# Nanobody variants against a bacterial STAS domain-containing protein

The target is a bacterial STAS domain-containing protein.

Target sequence: MSGPGATRTRPLPATRGDDVDNRTVRTREAGEGTSVVYITGYLNSLLGEEVAQVVHEVLDTGRPRVVLNFEGTRLINSIGISFIIGIVERMTERDGTLAFCSLNRINQELFRLTGVSRHIRAFDSEEEALAFFARSS

Starting nanobody, numbered sequentially along the chain: EVQLVESGGGLVQAGGSLRLSCAASGFIFELNIMGWYRQAPGKQRVVVASINYLGIIEYANSVKGRFTISRDNAKNTVYLQMNSLKPEDTAVYYCARLSYDGRGRYDSWGQGTQVTVSS

Modelled complex:
């Protein structure tokens, strides 16, 4: 008999998929070589590495335009920022176009303080970011 | 191309001072963590000091209080002021950019500059 019983105090799994999905990276193709990357959760070393890997994959498929959507991103730590900076540099090396959208106020200020906002446009909404790319094509 | 070019090394007496400079290009300097590493003869390359994009600094215990790292983002340059030099500081000093990519930590180094401290 295993130590943990089936009925012991493990969290109810009814919405457990949501908890797993609340720390995820998802992508969507938005046409014309544009991909939107949705970042959900606490952007630390684990999520940061996942986001960076996804962006590498998107670029390898020949989609040179990327929007990072931070609507689901609650907080970003120093290592998470380092991964975002790495993405900025990778996009520059590939002559890709990068925009951010849907940053909350705390994360907006973090990007201002670190200098990221001087190099990458951030839009209030995904629609605005995509409209920006459409005007640039 | 990332380029890191160190200068300012040389021969100095114990107790003396040197100032190393590293001119950087090919990346967004202000967003990167910059550092100095050193490699003594027959030893592994080890970190000496680092300074991040917020100006937060870390030093190896062996140099704390004697060495000062600084950066000038307008000139894309990182410095290492080395005071109270000891013979055990003799090494090749490398400027480094510390970076993260999708595979984890990735560092770039320059060609290095020799520092020799005579007793």
């Amino acid at each position: 008999m295993s130590g943990p019983g089936a009925t012991r105090t493990r969290p109810l799994p009814a919405t457990r998929g949501d908890d797993v999905d609340n720390r995820t990276v998802r992508t969507r193709e938005a046409g014309e070589g544009t991909s939107v990357v949705y970042i959900t959760g606490y952007l630390n070393s684990l999520l940061g590495e996942e986001v960076a890997q996804v962006v590498h994959e998107v670029l390898d498929t020949g989609r040179p335009r990327v929007v990072l959507n931070f609507e689901g991103t609650r907080l970003i730590n120093s290592i998470g920022i380092s991964f975002i900076i790495g993405i900025v540099e990778r996009m520059t090396e590939r002559d890709g176009t990068l925009a951010f959208c849907s940053l909350n106020r705390i994360n907006q200020e973090l990007f201002r303080l670190t200098g990221v906002s001087r190099h990458i446009r951030a839009f209030d909404s995904e629609e605005e970011a995509l409209a920006f790319f459409a005007r640039s094509s | 191309e990332v380029q890191l070019v160190e200068s300012g090394g040389g021969l100095v007496q114990a107790g003396g001072s040197l100032r190393l400079s590293c001119a950087a290009s090919g990346f967004i300097f202000e967003l990167n963590i910059m550092g100095w590493y050193r490699q003594a003869p027959g030893k592994q390359r080890v970190v000496v000091a680092s300074i991040n994009y917020l100006g937060i600094i870390e030093y190896a215990n062996s140099v704390k209080g004697r060495f000062t790292i600084s950066r000038d983002n307008a000139k894309n340059t990182v410095y290492l002021q080395m005071n109270s030099l000891k013979p055990e500081d003799t090494a090749v000093y490398y400027c480094a950019r510390l970076s993260y990519d999708g595979r984890g930590r990735y560092d770039s180094w320059g060609q290095g500059t020799q520092v020799t401290v005579s007793s």

All structures and effects on binding here are computed, not measured, and reflect how a structure prediction model rates each interface.

## 1. Gly102Ala

Gly102Ala, in the binder's CDR3, scores far above the starting design and is carried forward. Gly102 makes a backbone hydrogen bond to target His56, whereas Ala102 packs against target Gln53 and His56. Binder Tyr53 also gains a hydrogen bond to target Ser82. The added methyl group probably fills a small space against the helix, and may restrain the loop as well.

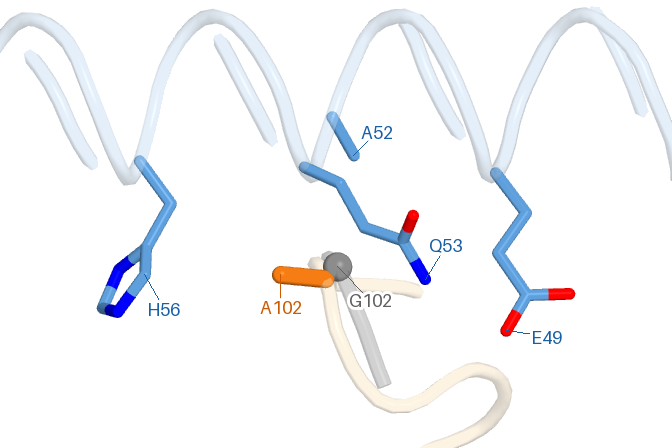
Gly102Ala, with the old residue in gray, the new side chain in orange and target Glu49, Ala52, Gln53 and His56 in blue. Here and below, any dashes link polar atoms that lie close in one sampled model; the discussion ignores those that don't recur across predictions.

## 2. Gly104Lys

Gly104Lys, also in CDR3, is predicted to diminish binding sharply, so glycine stays. Gly104 only grazes target Glu49 and Phe83, and lysine finds no stable partner, not even that glutamate. The loop may need the small size or backbone freedom of glycine here.

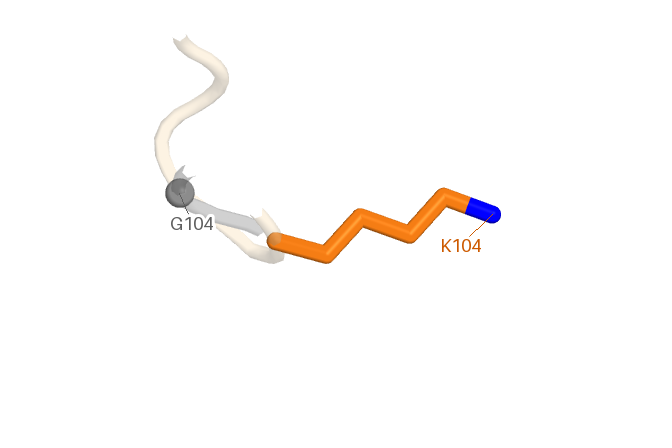
Gly104Lys, with the old binder laid onto the new pose and no target residue near enough to draw.

## 3. Asp101Phe/Asp107Leu

The CDR3 pair Asp101Phe/Asp107Leu scores above the best design so far, and both replacements are kept. Asp101 makes only marginal contact with target Ala52, Phe83 and Arg90. In a shifted pose, Phe101 packs against target Ala52, His56, Gly86, Ile87 and Arg90. Leu107 reaches target Leu12, where Asp107 has no lasting contact.

Nonpolar side chains plausibly suit these surfaces better than carboxylates, which are costly to take out of water. The gain cannot be assigned to either replacement alone.

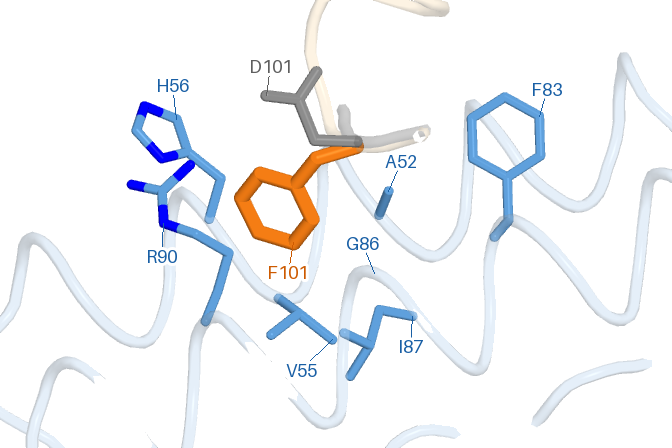
Asp101Phe among target Ala52, Val55, His56, Phe83, Gly86, Ile87 and Arg90, with the old binder laid onto the new pose.

## 4. Leu31Tyr/Arg105Tyr

With Leu31Tyr/Arg105Tyr, the binder scores far below the best design so far, and neither replacement is kept. Leu31 in CDR1 sits against target Ile85, Gly115, Val116 and His119. Arg105 in CDR3 packs against target Leu12, pairs with it backbone to backbone, and hydrogen bonds to the backbone of target Pro13.

The model cannot place this variant reliably, so the tyrosines' contacts are unknown. Crowding at position 31 is possible, but either replacement could be responsible.

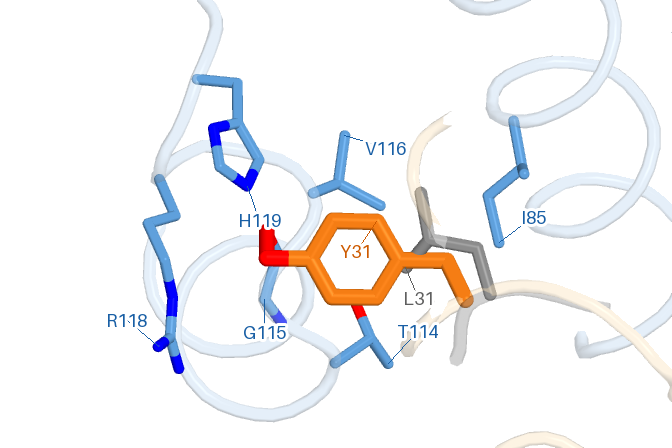
Leu31Tyr with target Ile85, Thr114, Gly115, Val116, Arg118 and His119.

## 5. Tyr100Asn/Leu107Glu

Tyr100Asn/Leu107Glu is predicted to diminish binding greatly and is set aside. In CDR3, Tyr100 lies against target Ile79, Ser82 and Phe83, while the smaller Asn100 just brushes Ser82, Phe83 and Gly86. Glu107 loses the contact with target Leu12. The pose moves, and binder Ala102 leaves target Gln53 and His56. Both replacements remove nonpolar surface, which may loosen the whole loop.

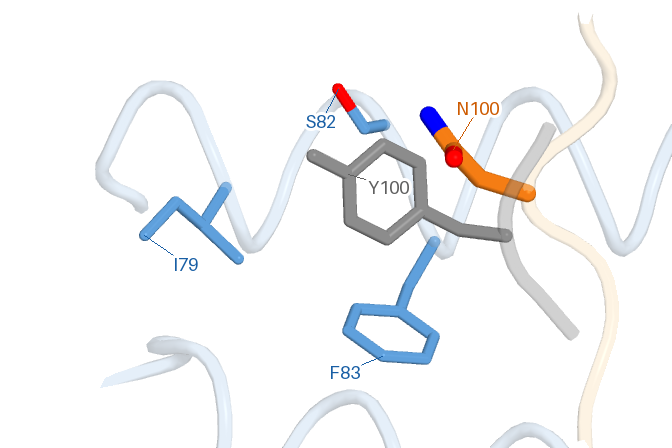
Tyr100Asn beside target Ile79, Ser82 and Phe83.

## 6. Arg105Glu

Arg105Glu scores below the best design so far, so arginine remains. Its packing against target Leu12 and its hydrogen bonds to the backbone of Leu12 and Pro13 disappear, and glutamate forms nothing lasting in their place. A shorter, negative side chain cannot donate a hydrogen bond to a backbone carbonyl, which may explain the loss.

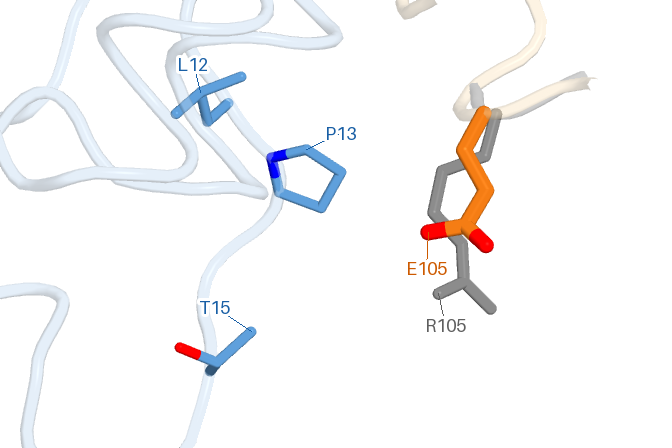
Arg105Glu with target Leu12, Pro13 and Thr15.

## 7. Tyr106Leu

The CDR3 replacement Tyr106Leu is predicted to diminish binding substantially and is not kept. Tyr106 lightly touches target Arg10, Pro11 and Leu12. Leu106 has no persistent target contact, and the pose shifts. Such faint contacts do not account for so large a drop.

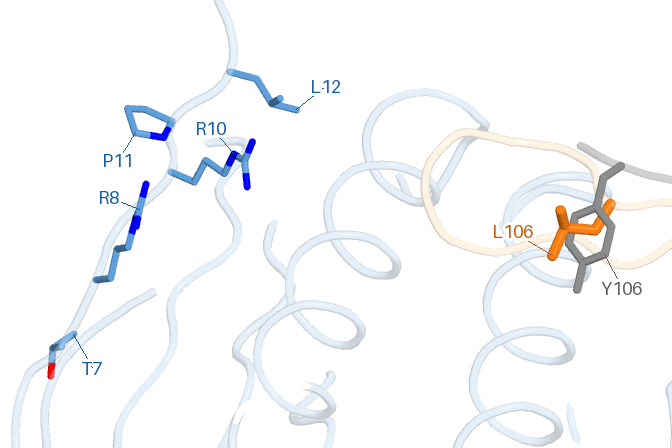
Tyr106Leu near target Thr7, Arg8, Arg10, Pro11 and Leu12.

## 8. Phe101Lys/Arg105Leu

Phe101Lys/Arg105Leu scores far below the best design so far and is dropped. The broad packing of Phe101 against the target helices gives way to glancing contacts between Lys101 and target Phe83 and Glu93. Leu105 loses the hold on target Leu12 and Pro13. The pose changes, with binder Ala102 now reaching target Ala52.

Lysine seems poorly suited to a partly nonpolar site beside target Arg90, although its effect cannot be separated from that of Leu105.

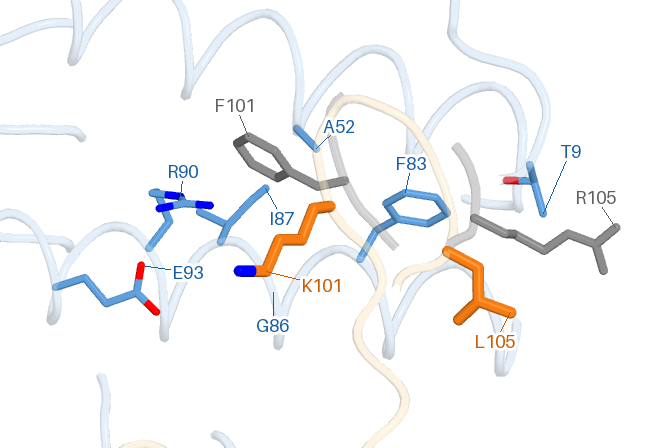
Phe101Lys/Arg105Leu with target Thr9, Ala52, Phe83, Gly86, Ile87, Arg90 and Glu93.

## 9. Arg105Phe

Arg105Phe is predicted to diminish binding, and arginine again stays. Phe105 gives up target Leu12 and Pro13 and merely skims Thr7, Arg8 and Thr9. In the shifted pose, binder Phe101 gains target Leu59 and binder Ala102 gains target Ala52, without making up the difference. Like glutamate and leucine, phenylalanine has no side-chain hydrogen bond donor, suggesting that this is part of what arginine supplies.

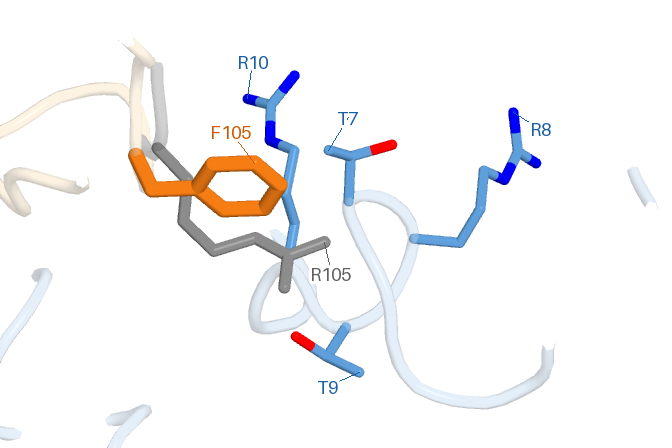
Arg105Phe near target Thr7, Arg8, Thr9 and Arg10, with the old binder laid onto the new pose.

## 10. Tyr100Trp/Tyr106Phe

The design with Tyr100Trp/Tyr106Phe scores far below the best design so far, so both tyrosines are retained. Trp100 still packs against target Ser82 but loses Ile79 and Phe83. Phe106 lacks the light contacts with target Arg10, Pro11 and Leu12, and the pose moves. Aromatic character alone is apparently insufficient: ring shape or the hydroxyl may matter at one or both positions.

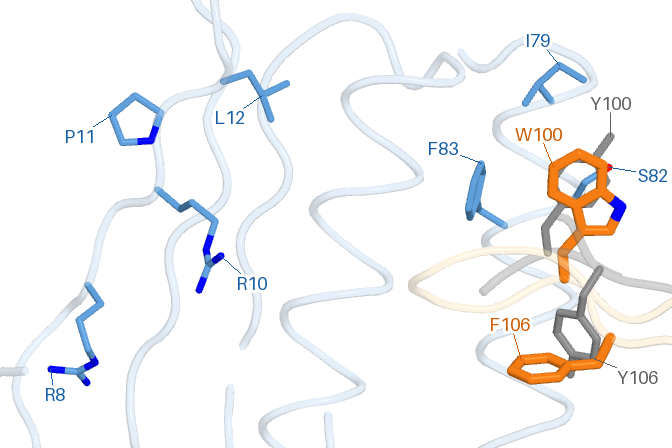
Tyr100Trp/Tyr106Phe with target Arg8, Arg10, Pro11, Leu12, Ile79, Ser82 and Phe83.

## 11. Ile28Arg/Leu31Val

In CDR1, Ile28Arg/Leu31Val is predicted to diminish binding severely and is not carried forward. Ile28 packs against target Glu89 and His119 and hydrogen bonds to Glu89 through its backbone, while Leu31 covers the patch around target Ile85 and Val116.

No trustworthy pose emerges for the variant. Valine may be too short for that patch, or arginine may disturb the neighboring packing, but there are no new contacts to judge by.

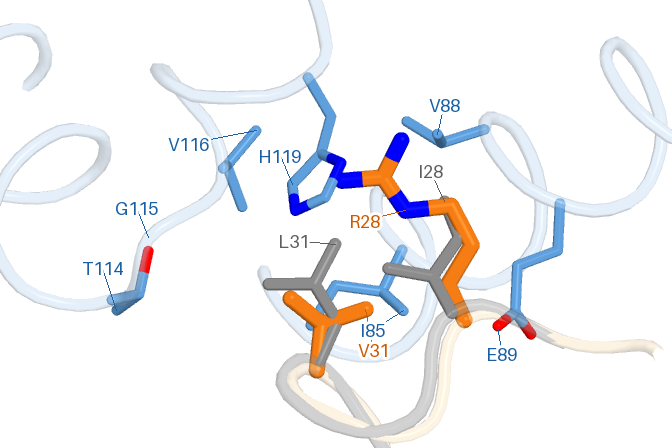
Ile28Arg/Leu31Val laid onto the earlier design's pose, with target Ile85, Val88, Glu89, Thr114, Gly115, Val116 and His119.

## 12. Arg97His/Leu107Trp

Arg97His/Leu107Trp scores far below the best design so far and is set aside. In CDR3, Arg97 forms a salt bridge with target Glu89, and Leu107 rests against target Leu12. Neither new residue keeps a stable contact. Histidine is shorter than arginine and mostly neutral, so it probably cannot sustain the bridge, while tryptophan may be too bulky for the leucine's place. Their separate costs are unknown.

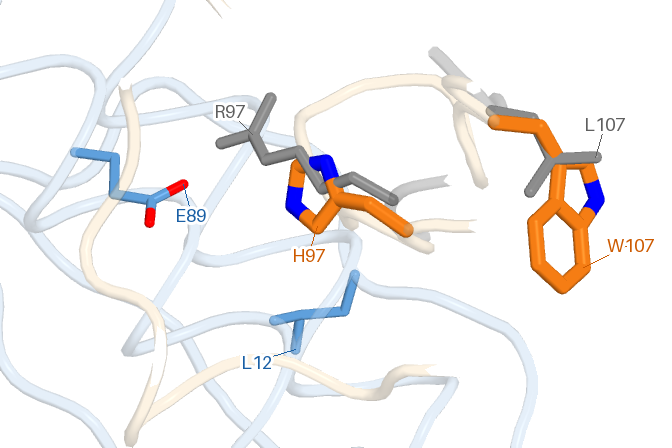
Arg97His/Leu107Trp with target Leu12 and Glu89.

## 13. Arg103Leu/Ser108Thr

Together, the CDR3 replacements Arg103Leu/Ser108Thr are predicted to diminish binding, and neither is kept. Arg103 packs against target Pro11, and Ser108 grazes target Thr7 and Arg8. Both positions disengage as the pose shifts. Arginine's long reach may help hold the target's N-terminal stretch, though the added branch of threonine could also contribute to the decline.

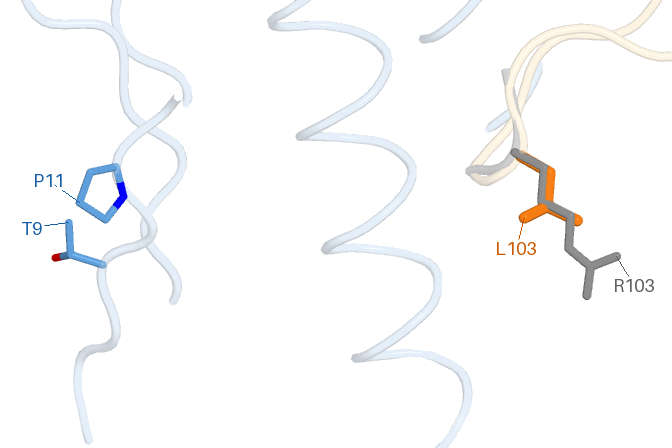
Arg103Leu near target Thr9 and Pro11.

## 14. Phe27Leu/Tyr106Gln

Phe27Leu/Tyr106Gln is predicted to boost binding, and both replacements are carried forward. In CDR1, Leu27 only brushes target Glu89, just as Phe27 does. Gln106 loses the faint contacts with target Arg10, Pro11 and Leu12, while binder Phe101 gains packing against target Leu59.

The replaced residues' own contacts do not explain the gain. Leu106 loses the same contacts in design 7 with the opposite outcome, so perhaps polar glutamine better suits a position off the interface, or Leu27 provides the benefit.

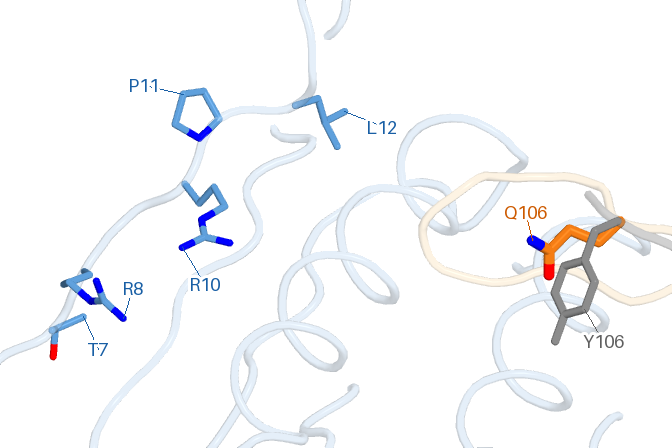
Tyr106Gln near target Thr7, Arg8, Arg10, Pro11 and Leu12.

## 15. Asn32His

Asn32His, in CDR1, scores far below the best design so far, so asparagine stays. Asn32 hydrogen bonds to target Glu89, and His32 both bonds to and packs against that residue. The contacts leave the drop unexplained, although the larger ring might strain its surroundings.

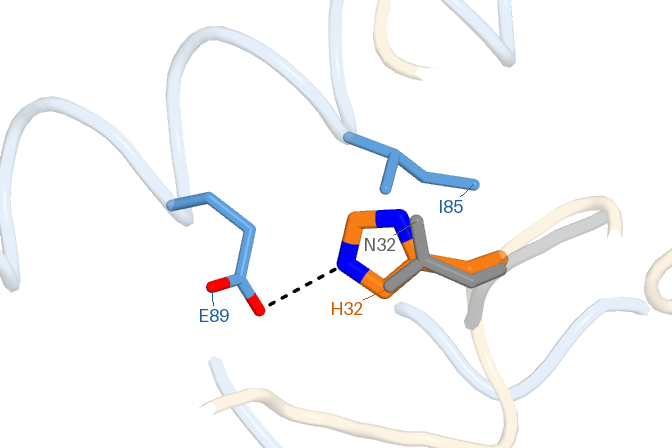
Asn32His beside target Ile85 and Glu89.

## 16. Asn32His/Tyr53Pro

Asn32His/Tyr53Pro scores below the best design so far and is not kept. His32 again bonds to and packs against target Glu89. In CDR2, Tyr53 hydrogen bonds to the backbone of target Ser78 and lies against Ile81, Ile85 and Thr114, whereas Pro53 reaches only Thr114.

Despite these losses, the drop is smaller than with Asn32His alone. The contacts do not explain this, and the decline cannot be pinned on proline.

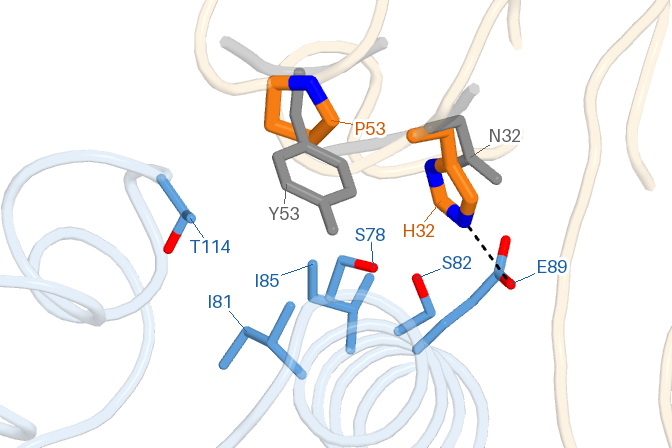
Asn32His/Tyr53Pro with target Ser78, Ile81, Ser82, Ile85, Glu89 and Thr114.

## Final design

The best design overall is design 14, carrying Phe27Leu/Asp101Phe/Gly102Ala/Tyr106Gln/Asp107Leu. It scores far above the start, and its interface is predicted with confidence.

Final sequence: EVQLVESGGGLVQAGGSLRLSCAASGLIFELNIMGWYRQAPGKQRVVVASINYLGIIEYANSVKGRFTISRDNAKNTVYLQMNSLKPEDTAVYYCARLSYFARGRQLSWGQGTQVTVSS

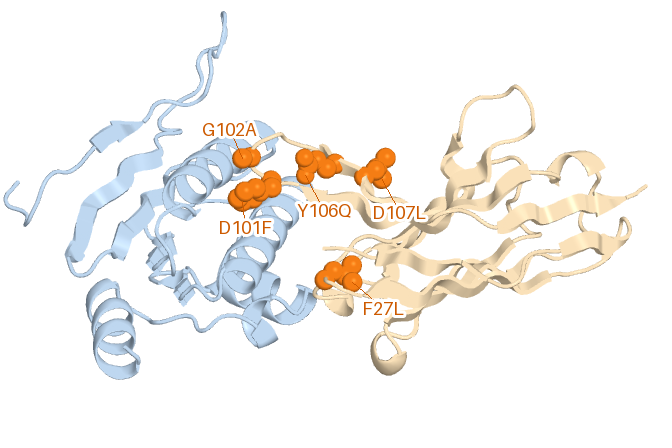
The whole final complex, with the target pale blue, the binder pale orange and the side chains that differ from the start as orange spheres.

## What this target wants from a binder

The predictions favor a CDR3 that lays nonpolar surface against the target helices. Binder Tyr100 covers target Ile79, Ser82 and Phe83, and binder Phe101 spans target Ala52, His56, Leu59, Gly86, Ile87 and Arg90. The small Ala102, against target Gln53 and His56, is the only favorable replacement tested on its own. Toward the target's N terminus, the favored binder residues are the hydrogen bond donor Arg105 and, on evidence from paired replacements, the long Arg103 and aliphatic Leu107.

In the modelled complex, target Glu89 is a polar anchor, engaged by binder Arg97, Asn32 and the Ile28 backbone. Binder Glu30 pairs with target Arg118 and His119, while binder Leu31, Tyr53 and Leu54 cover the surface around target Ile81, Ile85 and Leu113 to Val116. Support for Glu30, Tyr53 and Leu54 comes from their contacts alone.

The predictions argue against histidine at binder position 32, lysine at 104, glutamate or phenylalanine at 105, and leucine at 106. Paired replacements also suggest leaving Ile28, Leu31, Arg97, Tyr100 and Phe101 in place. Positions with little target contact deserve care too, since changes at 104 and 106 can sharply diminish predicted binding.